Computed effects of sequential edits in a 72-residue minibinder against 2-hydroxy-3-oxopropionate reductase

The target was 2-hydroxy-3-oxopropionate reductase from the Klebsiella/Raoultella group, shown as a sequence that may be one domain of the enzyme. Structures and outcomes alike came from computational prediction, not measurement, and real binding may differ.

Target sequence: MSTLPKVAVLGLGAMGHAFASNLLKNGFTVAGWNRSPARGEDLQAHGLSLHATPQQAVADAEVIISMLADGEATLEVLAQIAPASQPQAIYCQMGTIGLPETRQAIACCGNFSQR

Starting binder sequence: SLEIEVESKEPGGRLVLRDEEGRITMLVRAPFSPEILRLLIRLLRIIYSGMEEYREAVERIVREIEELIRAQ

The starting design was modelled with its third strand beside a target strand, where binder Leu27 and Arg29 formed backbone-to-backbone hydrogen bonds with target Gln93 and Tyr91. Its first helix supplied a largely greasy face: Leu43, Ile46, Ile47 and Tyr48 lay against target residues including Phe19, Leu23, Phe28 and Met94. The backbones of Ile46, Ile47 and Ser49 also hydrogen-bonded to target Asn22. Each variant below was built on the incumbent, the best design up to that point.

The first variant carried L39I + L44M + I46L, all in helix 1. Leu39 had rested on target Pro5, Leu44 had only grazed Met94, and Ile46 had touched Asn22, Leu23, Asn26 and Phe28. Computed binding went down, and the incumbent stayed. Ile39 lost steady contact, Met44 still grazed Met94, and Leu46 kept its backbone hydrogen bond but no longer packed against Leu23. Poorer side-chain fit may have contributed, though the three edits cannot be separated.

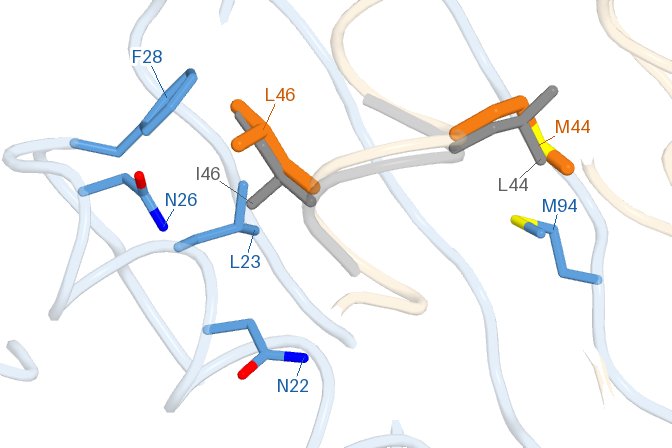
Close-up of I46L + L44M, old side chains gray and new ones orange, with target Asn22, Leu23, Asn26, Phe28 and Met94 in blue. Dashes in these pictures mark polar contacts in a single prediction; a bond that most other predictions lack is treated as absent in the text.

L44K was then tested alone at the helix position that grazed target Met94. This variant underperformed the incumbent in silico and was not kept. Lys44 touched Met94 just as lightly, while neighbouring Ile47 lost its own contact there. A charged side chain probably suits this greasy surrounding less well than leucine, despite new contacts made elsewhere by Arg23, Ile24 and Arg29.

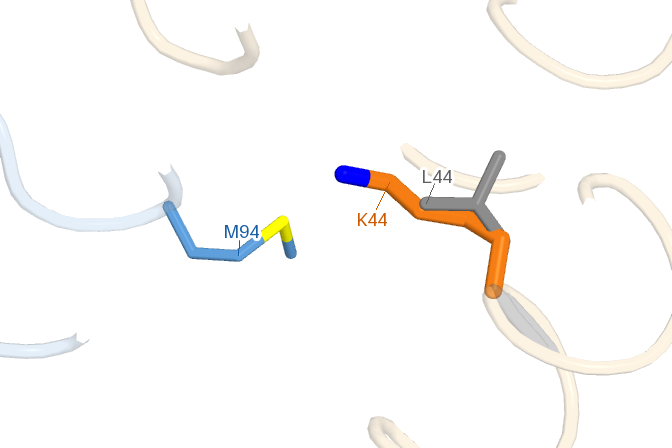
Close-up of L44K with target Met94.

Y48R changed a residue near the end of helix 1, where Tyr48 had been in contact with target Met15, Phe19 and Met94. Computed binding fell sharply, so tyrosine was retained. Arg48 held no lasting contact with the target, and Ile47 lost its contact with Leu23. The likely reason is that a charged side chain replaced an aromatic one among nonpolar neighbours.

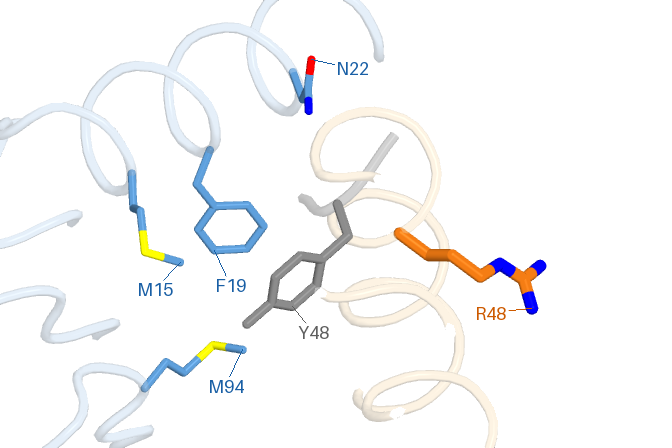
Close-up of Y48R with target Met15, Phe19, Asn22 and Met94.

V28A shortened a side chain in strand 3 that had lain against target Cys92. Computed binding was essentially unchanged, and the incumbent stayed. Ala28 made only light contact with Tyr91 and Cys92, which suggests that the valine's extra bulk contributed little here.

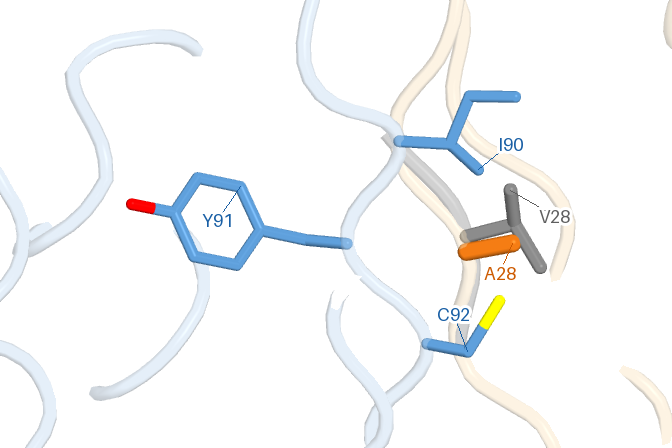
Close-up of V28A with target Ile90, Tyr91 and Cys92.

R14K replaced one positively charged residue with another in strand 2, where Arg14 had packed against target Ile106. In silico the variant was level with the incumbent, which was retained. Lys14 kept the Ile106 contact and its side chain added a hydrogen bond to that residue's backbone. The preserved charge and contact may explain the small effect.

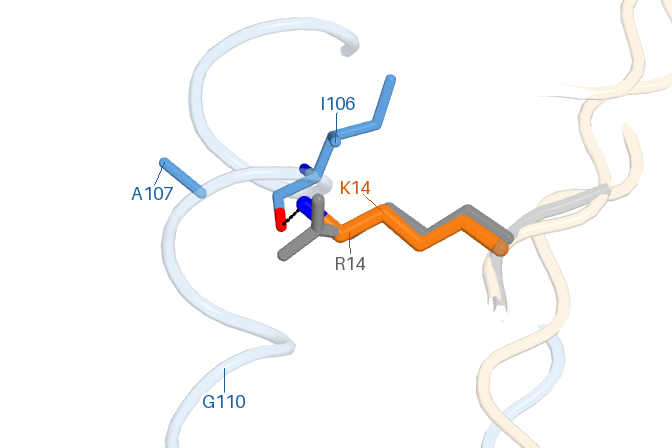
Close-up of R14K with target Ile106, Ala107 and Gly110.

S49E altered the loop after helix 1, where the backbone of Ser49 had hydrogen-bonded to target Asn22. No clear change in computed binding followed, and serine stayed. Glu49 preserved that backbone bond and gained a hydrogen bond with Asn26. The contacts do not show why this addition brought no predicted benefit.

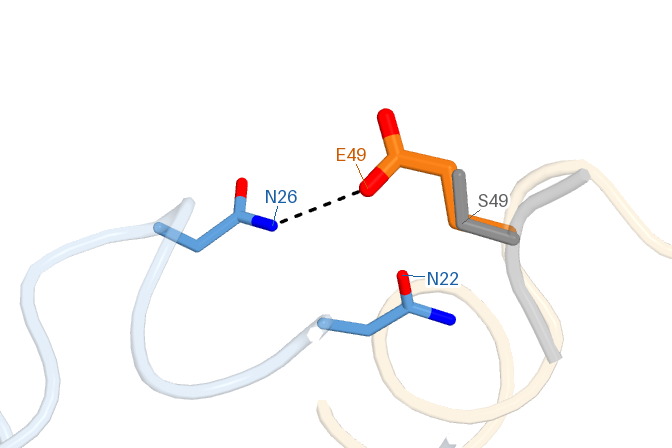
Close-up of S49E with target Asn22 and Asn26.

L39S returned to the helix 1 position that rested on target Pro5. The variant underperformed the incumbent in silico, leaving Leu39 in place. Ser39 had no steady target contact, and nearby Leu43 lost its contacts with Phe28 and Val63. Serine is smaller and more polar than leucine, so lost greasy contact is a plausible cause.

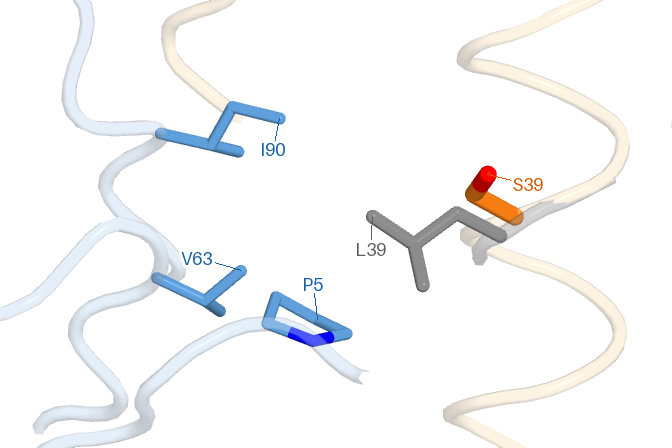
Close-up of L39S with target Pro5, Val63 and Ile90.

I47E placed an acidic residue where Ile47 had contacted target Phe19, Leu23 and Met94 while its backbone hydrogen-bonded to Asn22. Computed binding dropped by a large margin, and isoleucine was kept. The placement of Glu47 was too uncertain for its contacts to be read. Negative charge in a nonpolar setting is nevertheless a reasonable suspect.

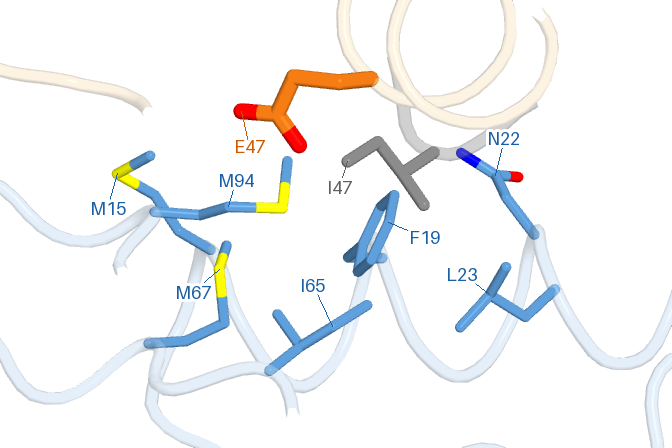
Close-up of I47E with target Met15, Phe19, Asn22, Leu23, Ile65, Met67 and Met94.

P31K changed the loop between strand 3 and helix 1, where Pro31 had made no steady target contact. This variant outperformed the incumbent in silico and replaced it, carrying Lys31 forward. The new side chain lightly touched target Gln88, while Leu27 lost its contact with Ala105. A polar side chain near Gln88 may help, but so slight a contact explains the gain only weakly.

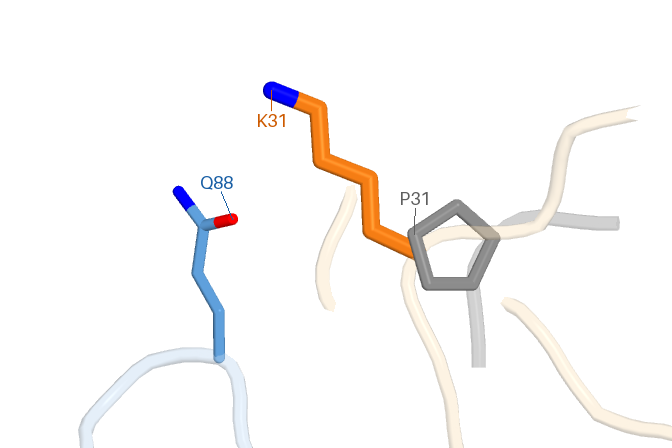
Close-up of P31K with target Gln88.

L27S + I46L + Y48M combined a strand 3 edit with two in helix 1. Leu27 had paired with target Gln93 through its backbone and packed against Gln93 and Ile106; Ile46 and Tyr48 had kept the contacts described earlier. Computed binding went down heavily, and none of the three was adopted. The binder shifted its pose: Ser27 lost steady contact, Leu46 again missed Leu23, and Met48 kept only Phe19. Strand 1 formed new backbone pairings with Gln93 and Gly95. Reduced greasy contact may have mattered, but the edits cannot be ranked by blame.

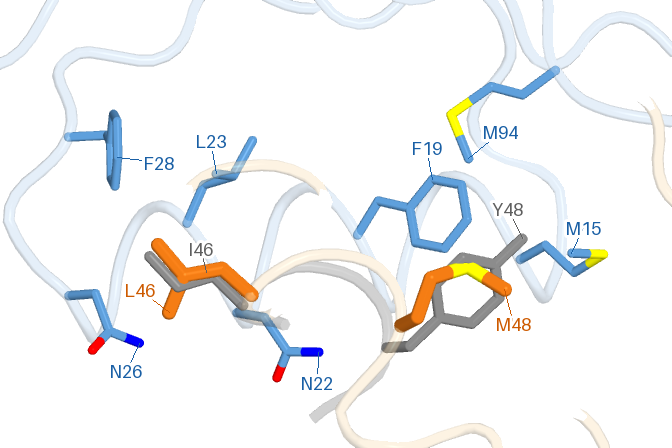
Close-up of I46L + Y48M with target Met15, Phe19, Asn22, Leu23, Asn26, Phe28 and Met94.

E7G + R14Y + I47M spanned strand 1, strand 2 and helix 1. In the incumbent, Glu7 had grazed target Asn111, Arg14 had packed on Phe112, and Ile47 had contacted Phe19 and Leu23 with its backbone bonded to Asn22. Computed binding went up, so all three edits were carried forward together. Gly7 lost its light contact, Tyr14 settled on Ile106, and Met47 kept its earlier contacts while adding Ile65. Binder Glu5 also formed a salt bridge with target Arg103. Extra nonpolar contact may have helped, although no single edit can claim the gain.

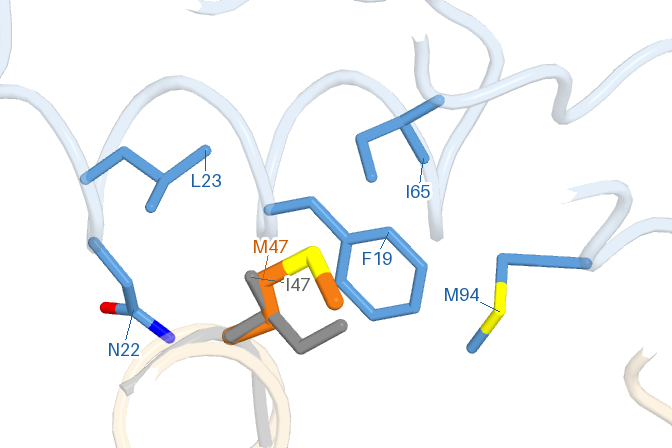
Close-up of I47M with target Phe19, Asn22, Leu23, Ile65 and Met94.

R29F + I36F + L40Q joined strand 3 to the start of helix 1. Arg29 had paired with target Tyr91 through its backbone, packed on that residue, and used its side chain to hydrogen-bond to the backbones of Ala105, Cys108 and Gly110. Ile36 had touched Ile90, and Leu40 had grazed Ile90 and Cys92. The variant underperformed by a wide margin in silico, and the incumbent remained. Phe29 kept the backbone pairing and met many residues, including Tyr91, Cys109 and Phe112; Phe36 still touched Ile90, and Gln40 grazed Cys92. These contacts do not explain the size of the drop, or assign it to one edit.

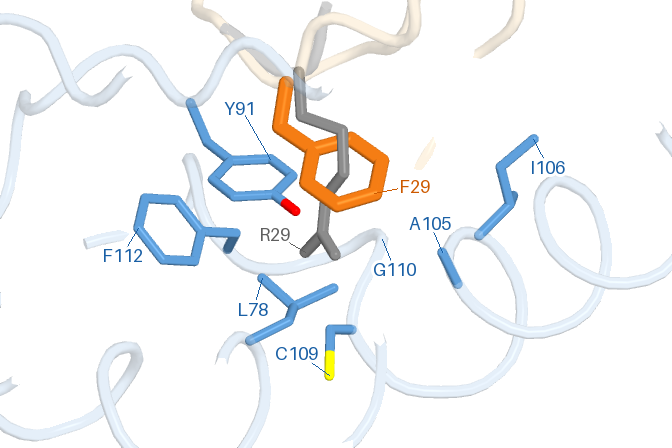
Close-up of R29F with target Leu78, Tyr91, Ala105, Ile106, Cys109, Gly110 and Phe112.

V16T + T25Q + A30M changed strands 2 and 3. Val16 had packed on target Thr102, Thr25 had grazed Gln93, Met94 and Gly95, and Ala30 had touched Ile90. Computed binding held steady, and none of the edits was adopted. Thr16 made lighter contact, Gln25 reached Gly95 and Thr96 and hydrogen-bonded to the backbone of Ile97, and Met30 still met Ile90. Gains and losses may have offset one another, but the combination hides individual effects.

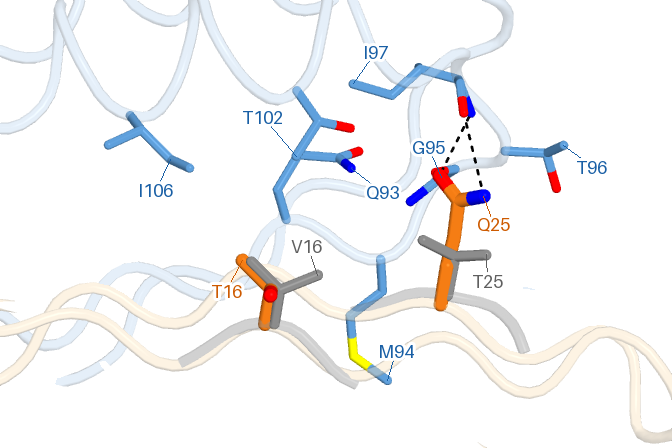
Close-up of T25Q + V16T with target Gln93, Met94, Gly95, Thr96, Ile97, Thr102 and Ile106.

Y48F removed only the hydroxyl from the helix 1 tyrosine that touched target Met15, Phe19 and Met94. The variant matched the incumbent in silico, and Tyr48 stayed. Phe48 touched the same three residues, consistent with the aromatic ring mattering more than the hydroxyl.

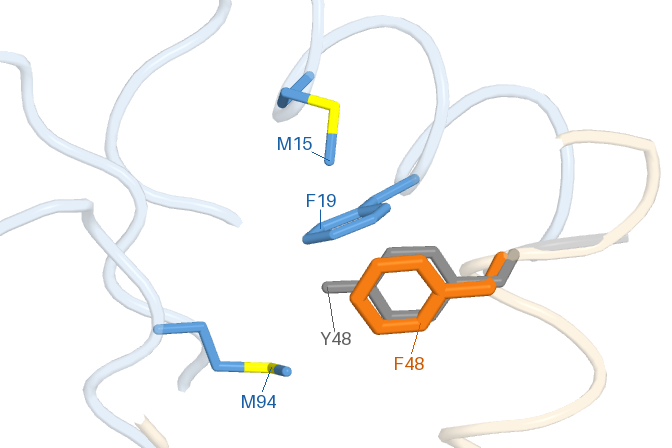
Close-up of Y48F with target Met15, Phe19 and Met94.

E10P + L27R + R29H altered a loop and strand 3. Glu10 had grazed target Asn111; Leu27 had paired with Gln93 and packed on Gln93, Ala105 and Ile106; Arg29 had kept its Tyr91 pairing and side-chain hydrogen bonds. Computed binding went down by a large amount, and the incumbent was unchanged. Pro10 had no steady contact, Arg27 kept its pairing but packed on Thr102 instead, and His29 retained only the Tyr91 pairing. The Glu5 salt bridge with Arg103 also disappeared. Lost nonpolar contact at 27 may have contributed, among several overlapping changes.

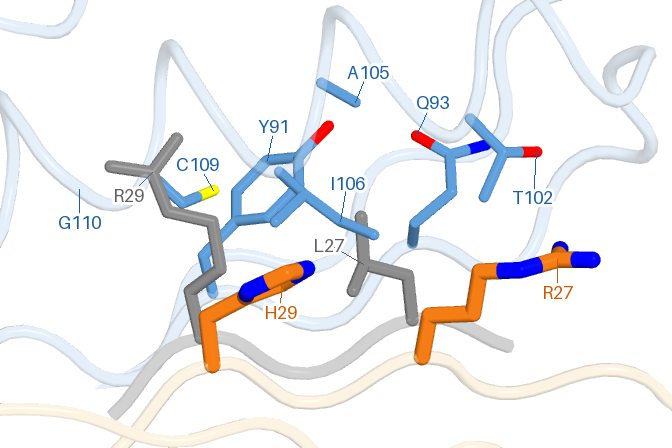
Close-up of R29H + L27R with target Tyr91, Gln93, Thr102, Ala105, Ile106, Cys109 and Gly110.

R29Y tested strand 3 position 29 alone, where Arg29 had combined backbone pairing to target Tyr91 with side-chain hydrogen bonds to the backbones of Ala105, Cys108 and Gly110. The variant outperformed the incumbent in silico and took its place. Tyr29 kept the pairing and packed on Tyr91, Cys109 and Phe112. Its aromatic side chain probably compensated for the lost hydrogen bonds through nonpolar contact.

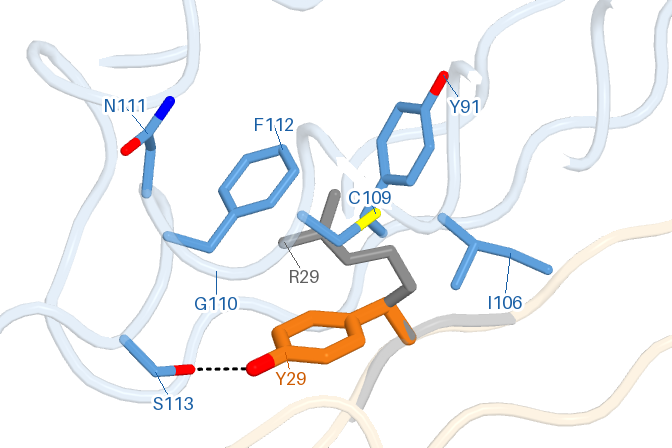
Close-up of R29Y with target Tyr91, Ile106, Cys109, Gly110, Asn111, Phe112 and Ser113.

This last variant was the overall best, with computed binding far above that of the starting design. It carried E7G + R14Y + R29Y + P31K + I47M.

Final binder sequence: SLEIEVGSKEPGGYLVLRDEEGRITMLVYAKFSPEILRLLIRLLRIMYSGMEEYREAVERIVREIEELIRAQ

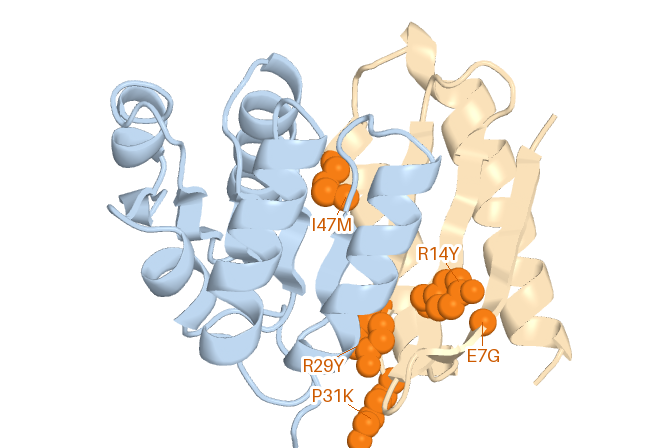
The whole final complex, with the target pale blue, the binder pale orange, and the side chains that differ from the start shown as orange spheres.

For this target, the predictions favor a greasy helix 1 face joined to a well-paired strand 3. Position 48 wants an aromatic residue against target Met15, Phe19 and Met94: tyrosine and phenylalanine were equivalent, while arginine was strongly disfavored. Position 47 wants a nonpolar side chain near Phe19 and Leu23; glutamate fared badly, whereas methionine appeared in a successful combination. Leucine is favored over serine at 39 and over lysine at 44. Ile46 is best kept, though leucine there was tested only alongside other edits.

In strand 3, tyrosine is favored over arginine at 29, beside Tyr91, Cys109 and Phe112. Phenylalanine and histidine there appeared only in failing combinations, so their own effects remain unknown. Leu27 is a sensible residue to retain beside Gln93 and Ile106, since serine and arginine both occurred in much weaker variants, again with other edits. Lysine is favored over proline at 31, near Gln88. Positions 28 and 49 tolerated their single edits, as did 14, where tyrosine later joined a successful combination. The clearest thing to avoid is charge on the greasy helix 1 face.